User: The target is a bacterial tautomerase family protein, with this sequence: MPLVRIDLCRGKTAVHRAAIRDGVYRALCATFDVPEDDRFAIVTEHNPEDFSFDRSYLGVERSDDLVVVQLTVSRTRGVAQKKALYAAIAHNLSDEPGLRPDDVLVILAENGREDWSFGRGVASYIP

The starting antibody Fv, numbered sequentially along each chain, is: VH: QITLKESGPTLVKPTQTLTLTCTVSGFSVSRRSVHWIRQPPGKALEWLGVIFAIGLVYYNAAFMSRLTITKDNSKNQVVLTMNNMDPVDTATYYCARAVGGEESKMYWGQGTLVTVSS VL: DIQMTQSPSSLSASVGDRVTITCKASQDIYETLAWYQQKPGKAPKLLIYDGIFRHTGVPDRFSGSGYGTDFTFTISSLQPEDIATYFCQQLYESPWTFGQGTKLEIK

Predicted complex (target, then binder):
């Protein structure tokens, strides 16, 4: 199960934010083989003064439309699937809601099966 | 229910090009990856390549000079093309789908035996 | 590429015996190991995924253990229908490589 956190500047519509969530989720299904009913996402809008980013780091030209996608996943996929994931997210978000690839920043954090508790104080992935 | 079925010629002459089609149901190739794997008679399985939903393809380096994997989203099909077939390429060819998340496993097609001989 | 070294390559045992097969990965693959049973002329059948979990419908006598690079597959009490070739696959990184297989025979 991936946890999806999406951060962007305030001022986008609910339809725009939903398109981002759906595009990220479809990319996870398509490249990480995530089940279609496995959805956990948090979208946070920020005042511009609280959303600071470098506009040209590594030669990527970012605009105020920047979306930061942070994913927490189990450490069960290698480089090939990660590259496919980043490409799929950029592609999906460029299709809808129409983000430039330069405005899609993805950070992947990995953990072990012992690092998940879905409730009741139980280590859910430990037999 | 997820199913994958390989179809194509069962006999190919040396130097000819093999074309195999994987037809899938229970999922869409526009949303999921599909792998190709083969097994020469009495030998170990060999992973050939994968096509991702967005069209990105990874090949096993040992085969990539002869191998092309494509797909047709509208037909829900994945196509394997292997050039310059040789008798050592005689094998059962499978298409498969990986399942991720909390499960790292594959679902396999039935396989199709391809014989390369004069 | 991640090399999967499986041992033994063949094994002969009696009904009721405990059978153990090992796979060693050339690098850390965490839990991403599957064990398969393959009978002649058939597609591989998944037995164990993520190193330790039985696939649906797999009898309790089949089990797996391990994490990282060293993995073990066990049949607790061998049955006549368990004659097959068994092999592992790592599912961490492309190419998703296989062990060479262990041919299991009944005495």
């Amino acid at each position: 199960m991936p946890l999806v956190r999406i951060d962007l500047c305030r001022g986008k519509t609910a339809v725009h934010r939903a398109a981002i969530r759906d595009g990220v989720y479809r990319a996870l299904c398509a490249t990480f083989d995530v089940p279609e009913d496995d959805r956990f996402a948090i979208v946070t809008e920020h005042n511009p003064e609280d959303f600071s980013f470098d506009r040209s780091y590594l030669g990527v030209e970012r605009s105020d439309d920047l979306v930061v996608v942070q994913l927490t996943v189990s450490r069960t996929r290698g480089v090939a699937q990660k590259k496919a994931l980043y490409a799929a997210i950029a592609h999906n978000l460029s299709d809808e809601p129409g983000l430039r690839p330069d405005d899609v920043l993805v950070i992947l954090a990995e953990n072990g099966r012992e690092d998940w508790s879905f409730g009741r104080g139980v280590a859910s992935y430990i037999p | 229910q997820i199913t994958l079925k390989e179809s194509g010629p069962t006999l190919v002459k040396p130097t000819q090009t093999l074309t195999l089609t994987c037809t899938v149901s229970g999922f869409s190739v526009s949303r999921r990856s599909v792998h190709w794997i083969r097994q020469p008679p009495g030998k170990a399985l060999e992973w050939l390549g994968v096509i991702f939903a967005i069209g990105l393809v990874y090949y096993n380096a040992a085969f990539m000079s002869r191998l092309t994997i494509t797909k047709d989203n509208s037909k829900n099909q994945v196509v394997l093309t292997m050039n310059n077939m040789d008798p050592v390429d005689t094998a059962t060819y499978y298409c498969a789908r990986a399942v991720g998340g909390e499960e790292s496993k594959m679902y396999w097609g039935q396989g199709t035996l391809v014989t390369v001989s004069s | 590429d991640i090399q999967m070294t499986q041992s033994p390559s063949s094994l002969s045992a009696s009904v009721g015996d405990r059978v153990t097969i090992t796979c060693k990965a050339s690098q850390d693959i965490y839990e991403t190991l599957a064990w398969y049973q393959q009978k002649p002329g058939k597609a591989p059948k998944l037995l164990i995924y993520d190193g330790i979990f039985r696939h649906t419908g797999v009898p309790d006598r089949f089990s797996g253990s391990g994490y990282g690079t060293d993995f073990t597959f066990t049949i607790s009490s061998l049955q006549p229908e368990d004659i097959a070739t068994y092999f592992c696959q790592q599912l961490y990184e492309s190419p998703w490589t296989f062990g060479q297989g262990t041919k299991l025979e009944i005495k």

Advisor: All structures and changes in binding discussed here are computed predictions, not laboratory measurements.

User: The first round is VH Ser33Gln. What happens?

Advisor: VH Ser33, in CDR-H1, only grazes the target's Ala30 and Asp33. Glutamine is disfavored by the calculation, so the starting design remains the incumbent, the best design so far. The variant cannot be placed reliably on the target, perhaps because the longer side chain needs more room than this spot offers.

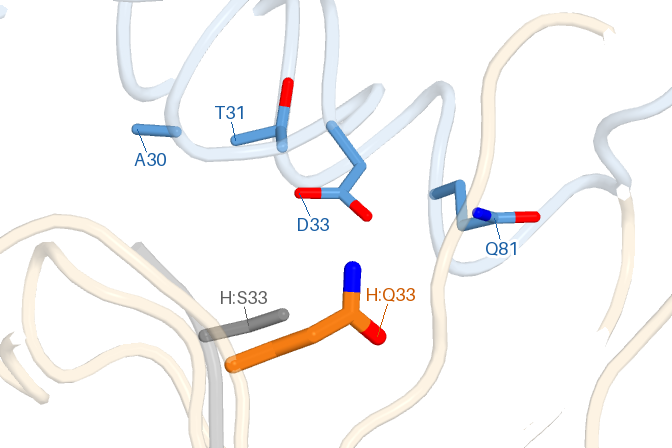
VH Ser33Gln, with the old side chain in gray, the new one in orange, and target Ala30, Thr31, Asp33 and Gln81 in blue. The close-ups each come from a single predicted structure, whose polar contacts are dashed; the discussion ignores those that don't recur across predictions.

User: What about VH Tyr58Trp?

Advisor: This CDR-H2 tyrosine rests against Ala80 in a target helix. Predicted affinity falls with tryptophan, and tyrosine stays. No dependable binding arrangement emerges, so it is only an inference that the broader indole ring fits poorly against the helix.

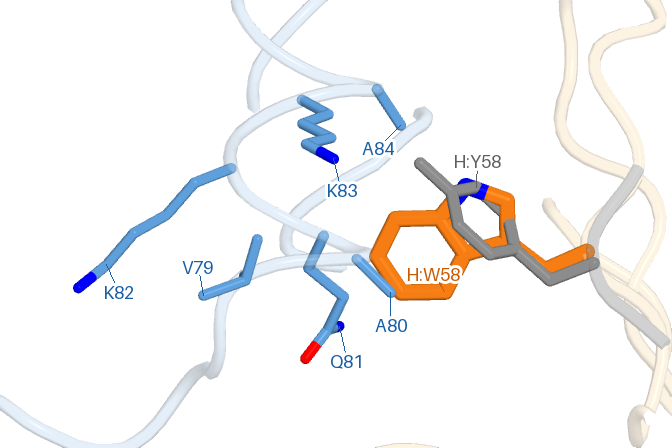
VH Tyr58Trp, overlaid on the incumbent's pose, beside target residues Val79 through Ala84.

User: How does VL Glu31Gln fare?

Advisor: VL Glu31, in CDR-L1, lies against target Thr76. The variant comes out behind in the prediction and is dropped, with its contacts uncertain. Glutamine keeps roughly the same shape but loses the negative charge, which may matter near target Arg75 and Arg113.

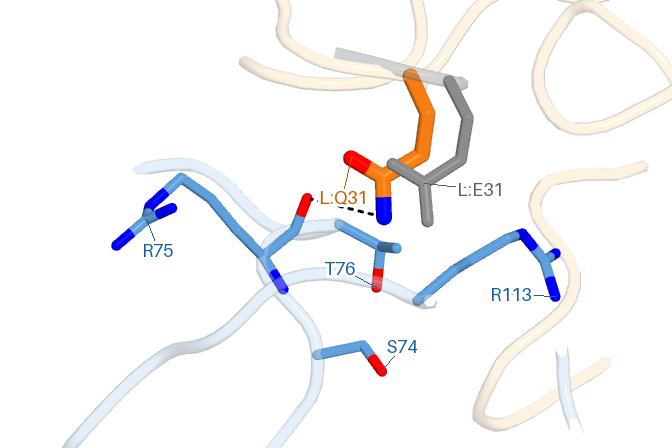
VL Glu31Gln with target Ser74, Arg75, Thr76 and Arg113.

User: And VH Ile54Tyr?

Advisor: VH Ile54, in CDR-H2, nestles against the target's helical Ala87 and Ala88. The substitution is predicted to be deleterious, leaving the incumbent unchanged. There is no trustworthy pose to inspect, but a compact aliphatic side chain plausibly suits these alanines better than a long ring with a polar tip.

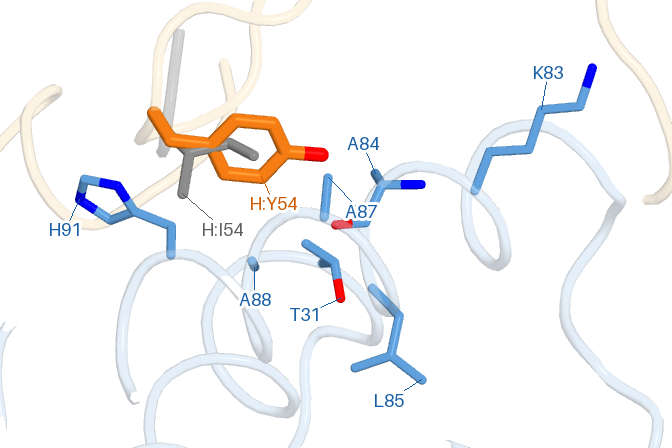
VH Ile54Tyr among target residues including Ala84, Ala87, Ala88 and His91.

User: What does VH Phe52Tyr do?

Advisor: VH Phe52, also in CDR-H2, touches target Thr31, Gln81 and Ala84. Tyrosine is favored by the calculation, and this variant becomes the incumbent.

The ring still meets target Thr31 and Ala84, but no longer Gln81. Elsewhere, VH Ile54 gains contact with target His91, while VH Ala53 loses target Ala30 and VL Trp96 loses target Gln81. The added hydroxyl has no modelled hydrogen bond to the target, so the benefit may come from a shift in how the loop sits.

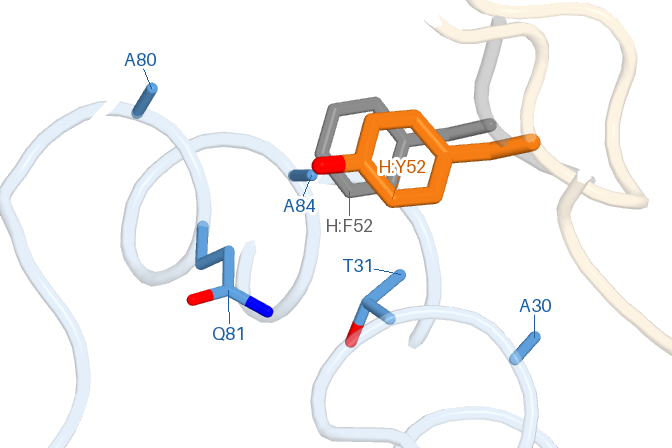
VH Phe52Tyr with target Ala30, Thr31, Ala80, Gln81 and Ala84.

User: With that tyrosine in place, what about VH Arg32Met?

Advisor: VH Arg32, in CDR-H1, hydrogen-bonds to the backbone of target Cys29 and Val34, leans on that cysteine, and forms a salt bridge with target Glu36. Predicted affinity falls sharply, so arginine stays. The variant has no well-defined placement. Methionine is long and flexible but lacks arginine's charge and hydrogen-bond donors, which probably explains the loss.

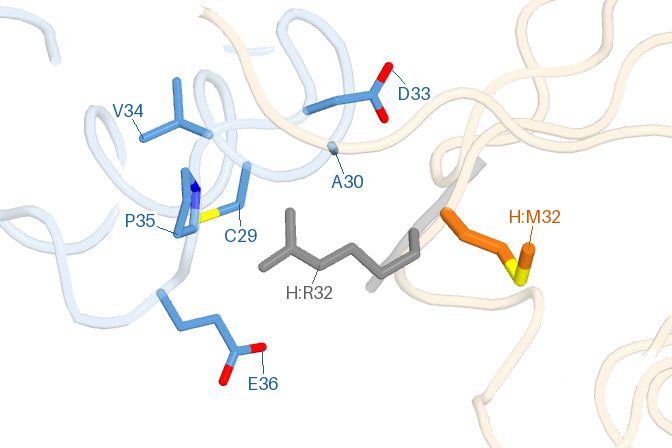
VH Arg32Met near target residues including Cys29, Val34 and Glu36.

User: How is VH Leu56Ser judged?

Advisor: This CDR-H2 leucine covers target Ala84. Serine is strongly disfavored by the calculation and is not kept. Where the variant would sit is unclear, but a small polar side chain presumably cannot replace leucine's hydrophobic cover over the helix.

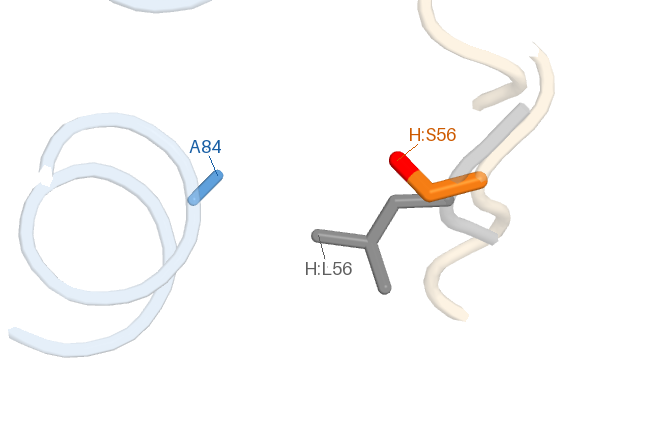
VH Leu56Ser, superimposed on the incumbent's pose, beside target Ala84.

User: What follows from VH Gly100Arg?

Advisor: VH Gly100, in CDR-H3, makes a backbone-to-backbone hydrogen bond with target Asp33. Arginine comes out ahead in the prediction and joins VH Tyr52 in the incumbent.

The backbone bond survives, and the new side chain lies along target Asp33 and hydrogen-bonds to target Gln81 and the backbone of target Thr76. It also comes near the target's positively charged Arg77, but the added contacts appear to outweigh any repulsion.

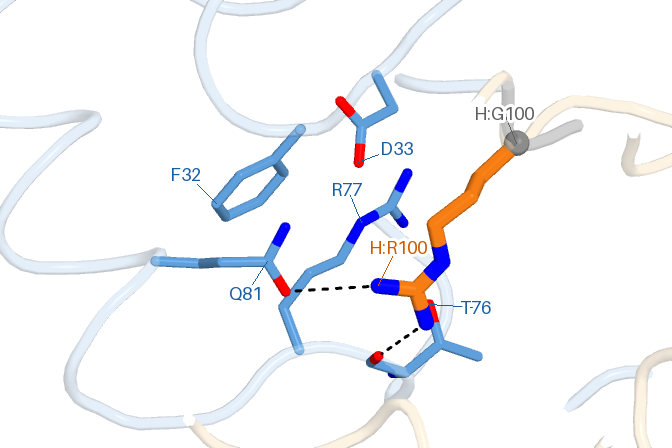
VH Gly100Arg with target Phe32, Asp33, Thr76, Arg77 and Gln81.

User: And VL Asp50Trp?

Advisor: VL Asp50, in CDR-L2, hydrogen-bonds through its backbone to target Arg113. The substitution is predicted to be neutral, so the incumbent keeps aspartate. Tryptophan preserves that bond and adds contact with target Thr76, while VH Ala98 now touches target Asp33. A backbone bond needs no particular side chain, which may explain the tolerance, but the extra packing brings no evident reward.

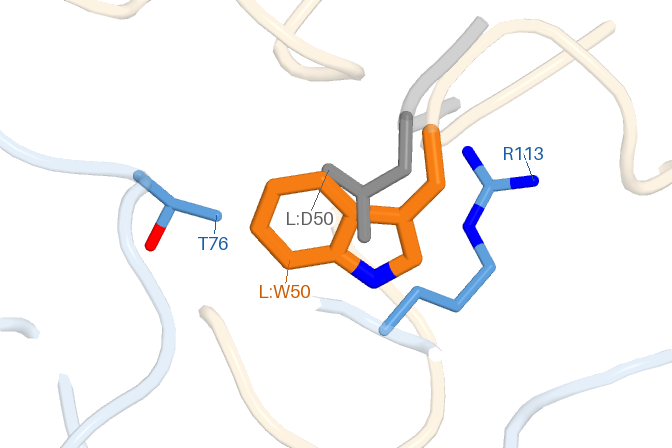
VL Asp50Trp with target Thr76 and Arg113.

User: What happens with VH Tyr52Asn?

Advisor: The incumbent's VH Tyr52 sits against target Thr31 and Ala84. Asparagine comes out far behind in the prediction and is discarded. No reliable complex is modelled. A short amide probably cannot fill the space that the ring occupies between these two target helices.

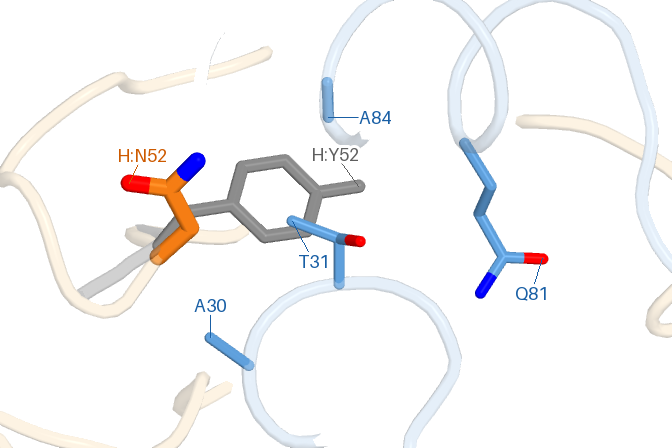
VH Tyr52Asn, overlaid on the incumbent's pose, with target Ala30, Thr31, Gln81 and Ala84.

User: How about VH Val99Glu?

Advisor: VH Val99, in CDR-H3, touches Pro35 in a target loop. Predicted affinity rises, and glutamate is carried forward with VH Tyr52 and Arg100.

The new residue touches the same proline, and VH Arg31 regains a salt bridge to target Glu36 that the starting design also has. The effect may be indirect, since the contacts at VH position 99 do not explain it.

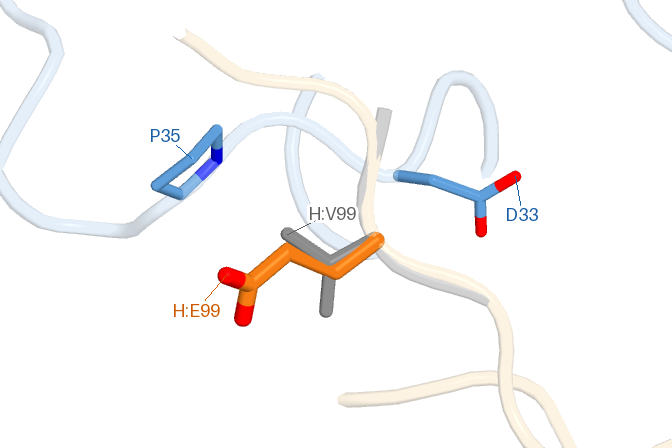
VH Val99Glu with target Asp33 and Pro35.

User: What does VL Ile52Val do?

Advisor: This CDR-L2 isoleucine contacts target Arg113 and Pro127. Predicted affinity is about the same, and the incumbent stands. Valine, one carbon smaller, reaches only the proline. Meanwhile VH Arg31 settles against target Arg26, bringing like charges together. The lost contact with target Arg113 seems to count for little.

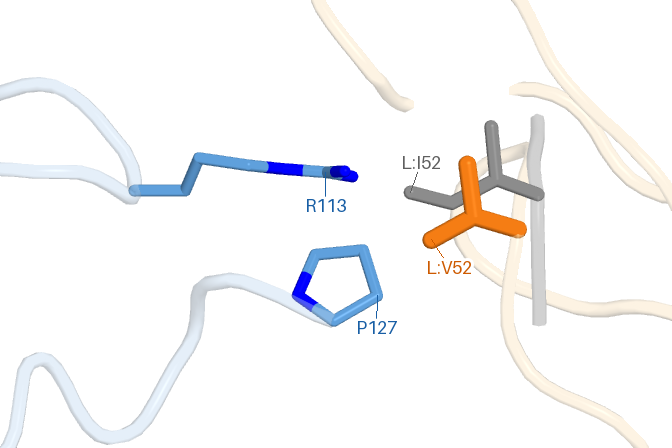
VL Ile52Val with target Arg113 and Pro127.

User: And VH Glu99Tyr?

Advisor: VH Glu99 rests on target Pro35. The variant comes out level in the prediction, so glutamate stays. Tyrosine keeps the proline contact, while VH Ala98 gains packing with target Asp33 and VH Arg100 with target Arg77. Because an uncharged ring does as well, glutamate's advantage over valine probably does not require negative charge.

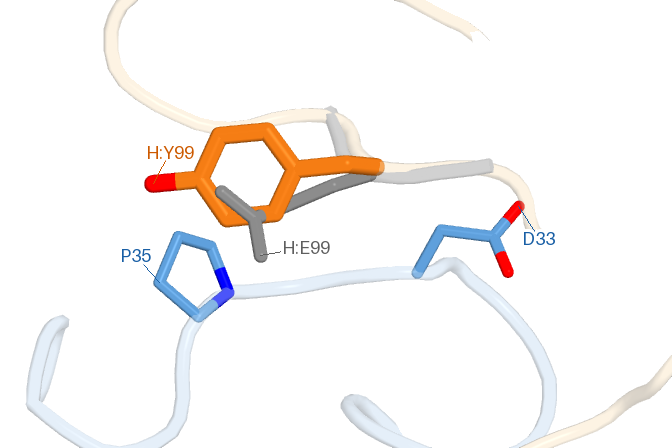
VH Glu99Tyr with target Asp33 and Pro35.

User: How does VH Tyr52Ser fare?

Advisor: The tyrosine ring still spans target Thr31 and Ala84. Serine is predicted to be strongly deleterious and is not adopted. Its binding geometry is unresolved. Taken with phenylalanine and asparagine, this suggests that the position needs the ring first, and that a hydroxyl alone cannot stand in for it.

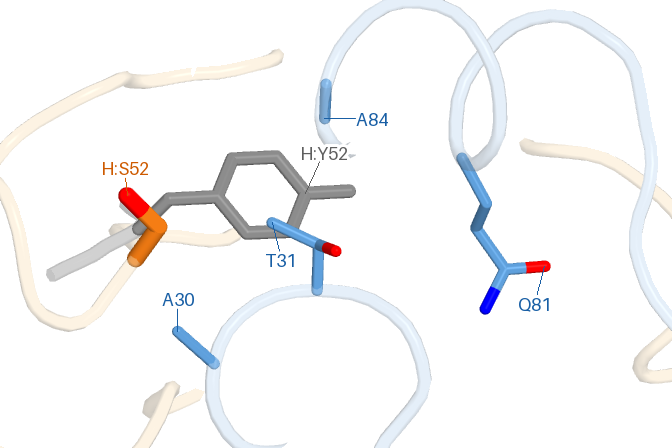
VH Tyr52Ser with target Ala30, Thr31, Gln81 and Ala84.

User: What about VH Arg32Tyr?

Advisor: In the current incumbent, VH Arg32 contacts target Cys29 and hydrogen-bonds to the target backbone at Cys29 and Val34. The calculation disfavors tyrosine, and arginine is retained.

Tyrosine still touches the cysteine but makes neither hydrogen bond. New contacts of VH Ala53 with target Ala30 and VH Arg100 with target Arg77 do not compensate. As with methionine, the likely cost is the missing guanidinium group, which can donate to several backbone carbonyls at once.

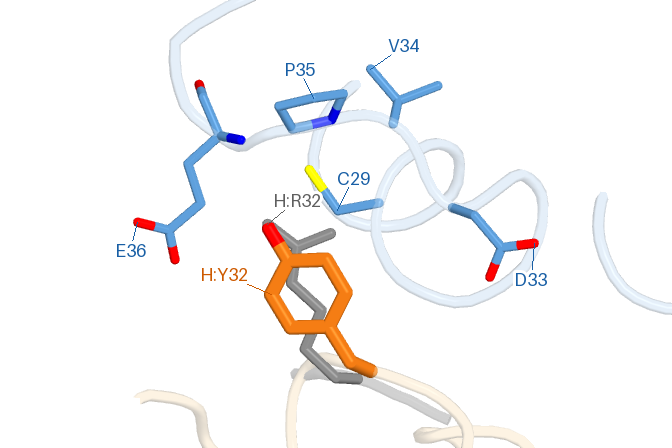
VH Arg32Tyr with target Cys29, Asp33, Val34, Pro35 and Glu36.

User: What is the effect of VL His55Ser?

Advisor: VL His55, in CDR-L2, has no consistent contact with the target. The calculation favors neither residue, so histidine remains. Serine makes no lasting contact either, presumably because the position lies outside the interface.

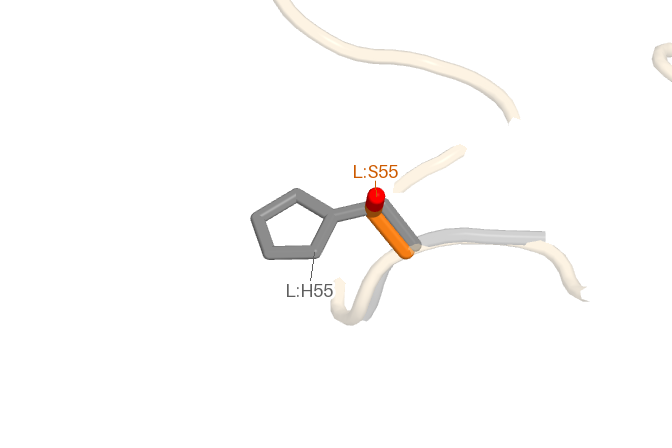
VL His55Ser, with no target residue near enough to be drawn.

User: And VH Ser33Ile?

Advisor: VH Ser33 still just brushes target Ala30 and Asp33. Predicted affinity falls steeply, and the incumbent holds. Isoleucine presses against target Ala30 and Thr31, and VH Arg100 gains packing with target Arg77, but VH Ile54 loses target His91. Together with the glutamine result, this suggests that added bulk here, polar or nonpolar, disturbs the fit of neighboring loops.

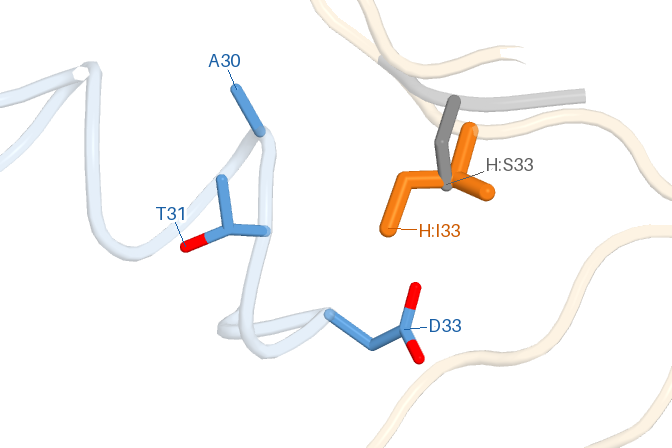
VH Ser33Ile with target Ala30, Thr31 and Asp33.

User: Which design is best overall?

Advisor: The incumbent carrying VH Phe52Tyr, Val99Glu and Gly100Arg, with VL unchanged, comes out far ahead of the start in the prediction. Confidence in its modelled interface is moderate.

Its sequence is: VH: QITLKESGPTLVKPTQTLTLTCTVSGFSVSRRSVHWIRQPPGKALEWLGVIYAIGLVYYNAAFMSRLTITKDNSKNQVVLTMNNMDPVDTATYYCARAERGEESKMYWGQGTLVTVSS VL: DIQMTQSPSSLSASVGDRVTITCKASQDIYETLAWYQQKPGKAPKLLIYDGIFRHTGVPDRFSGSGYGTDFTFTISSLQPEDIATYFCQQLYESPWTFGQGTKLEIK

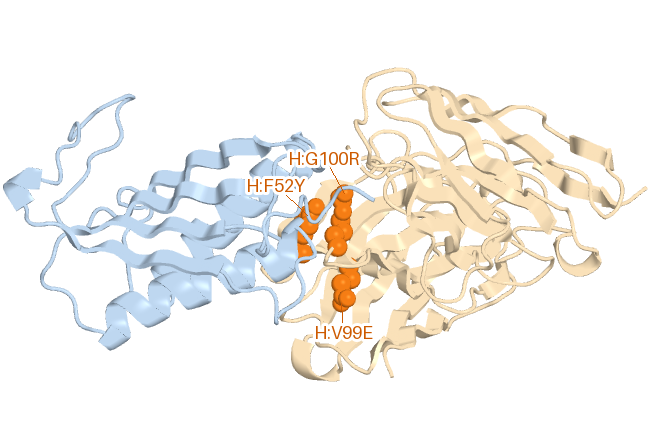
The whole final complex, with the target in pale blue, the binder in pale orange, and the side chains of VH Tyr52, Glu99 and Arg100 as orange spheres.

User: What does this target want from a binder?

Advisor: The predictions favor hydrophobic cover along the target's alanine-rich helix. That means an aromatic ring at VH 52, preferably tyrosine, against target Thr31 and Ala84, with VH Ile54 on target Ala87, Ala88 and His91, VH Leu56 on target Ala84, and VH Tyr58 on target Ala80.

They also favor hydrogen bonds to the target's backbone. Arginine at VH 32 reaches target Cys29 and Val34, while arginine at VH 100 reaches target Thr76 and pairs its own backbone with that of target Asp33. VL Tyr92 and Glu93 bond to the target backbone from Gly78 to Ala80, and VH Arg31 forms a salt bridge with target Glu36, though no round tests those three residues. Glutamate is preferred to glutamine at VL 31, and either glutamate or tyrosine serves at VH 99. VL 50, 52 and 55 tolerate the substitutions tried.

The predictions argue against enlarging VH Ser33, putting bulkier aromatics at VH 54 or 58, placing small polar residues at VH 52 or 56, and giving up the hydrogen bonds of VH Arg32.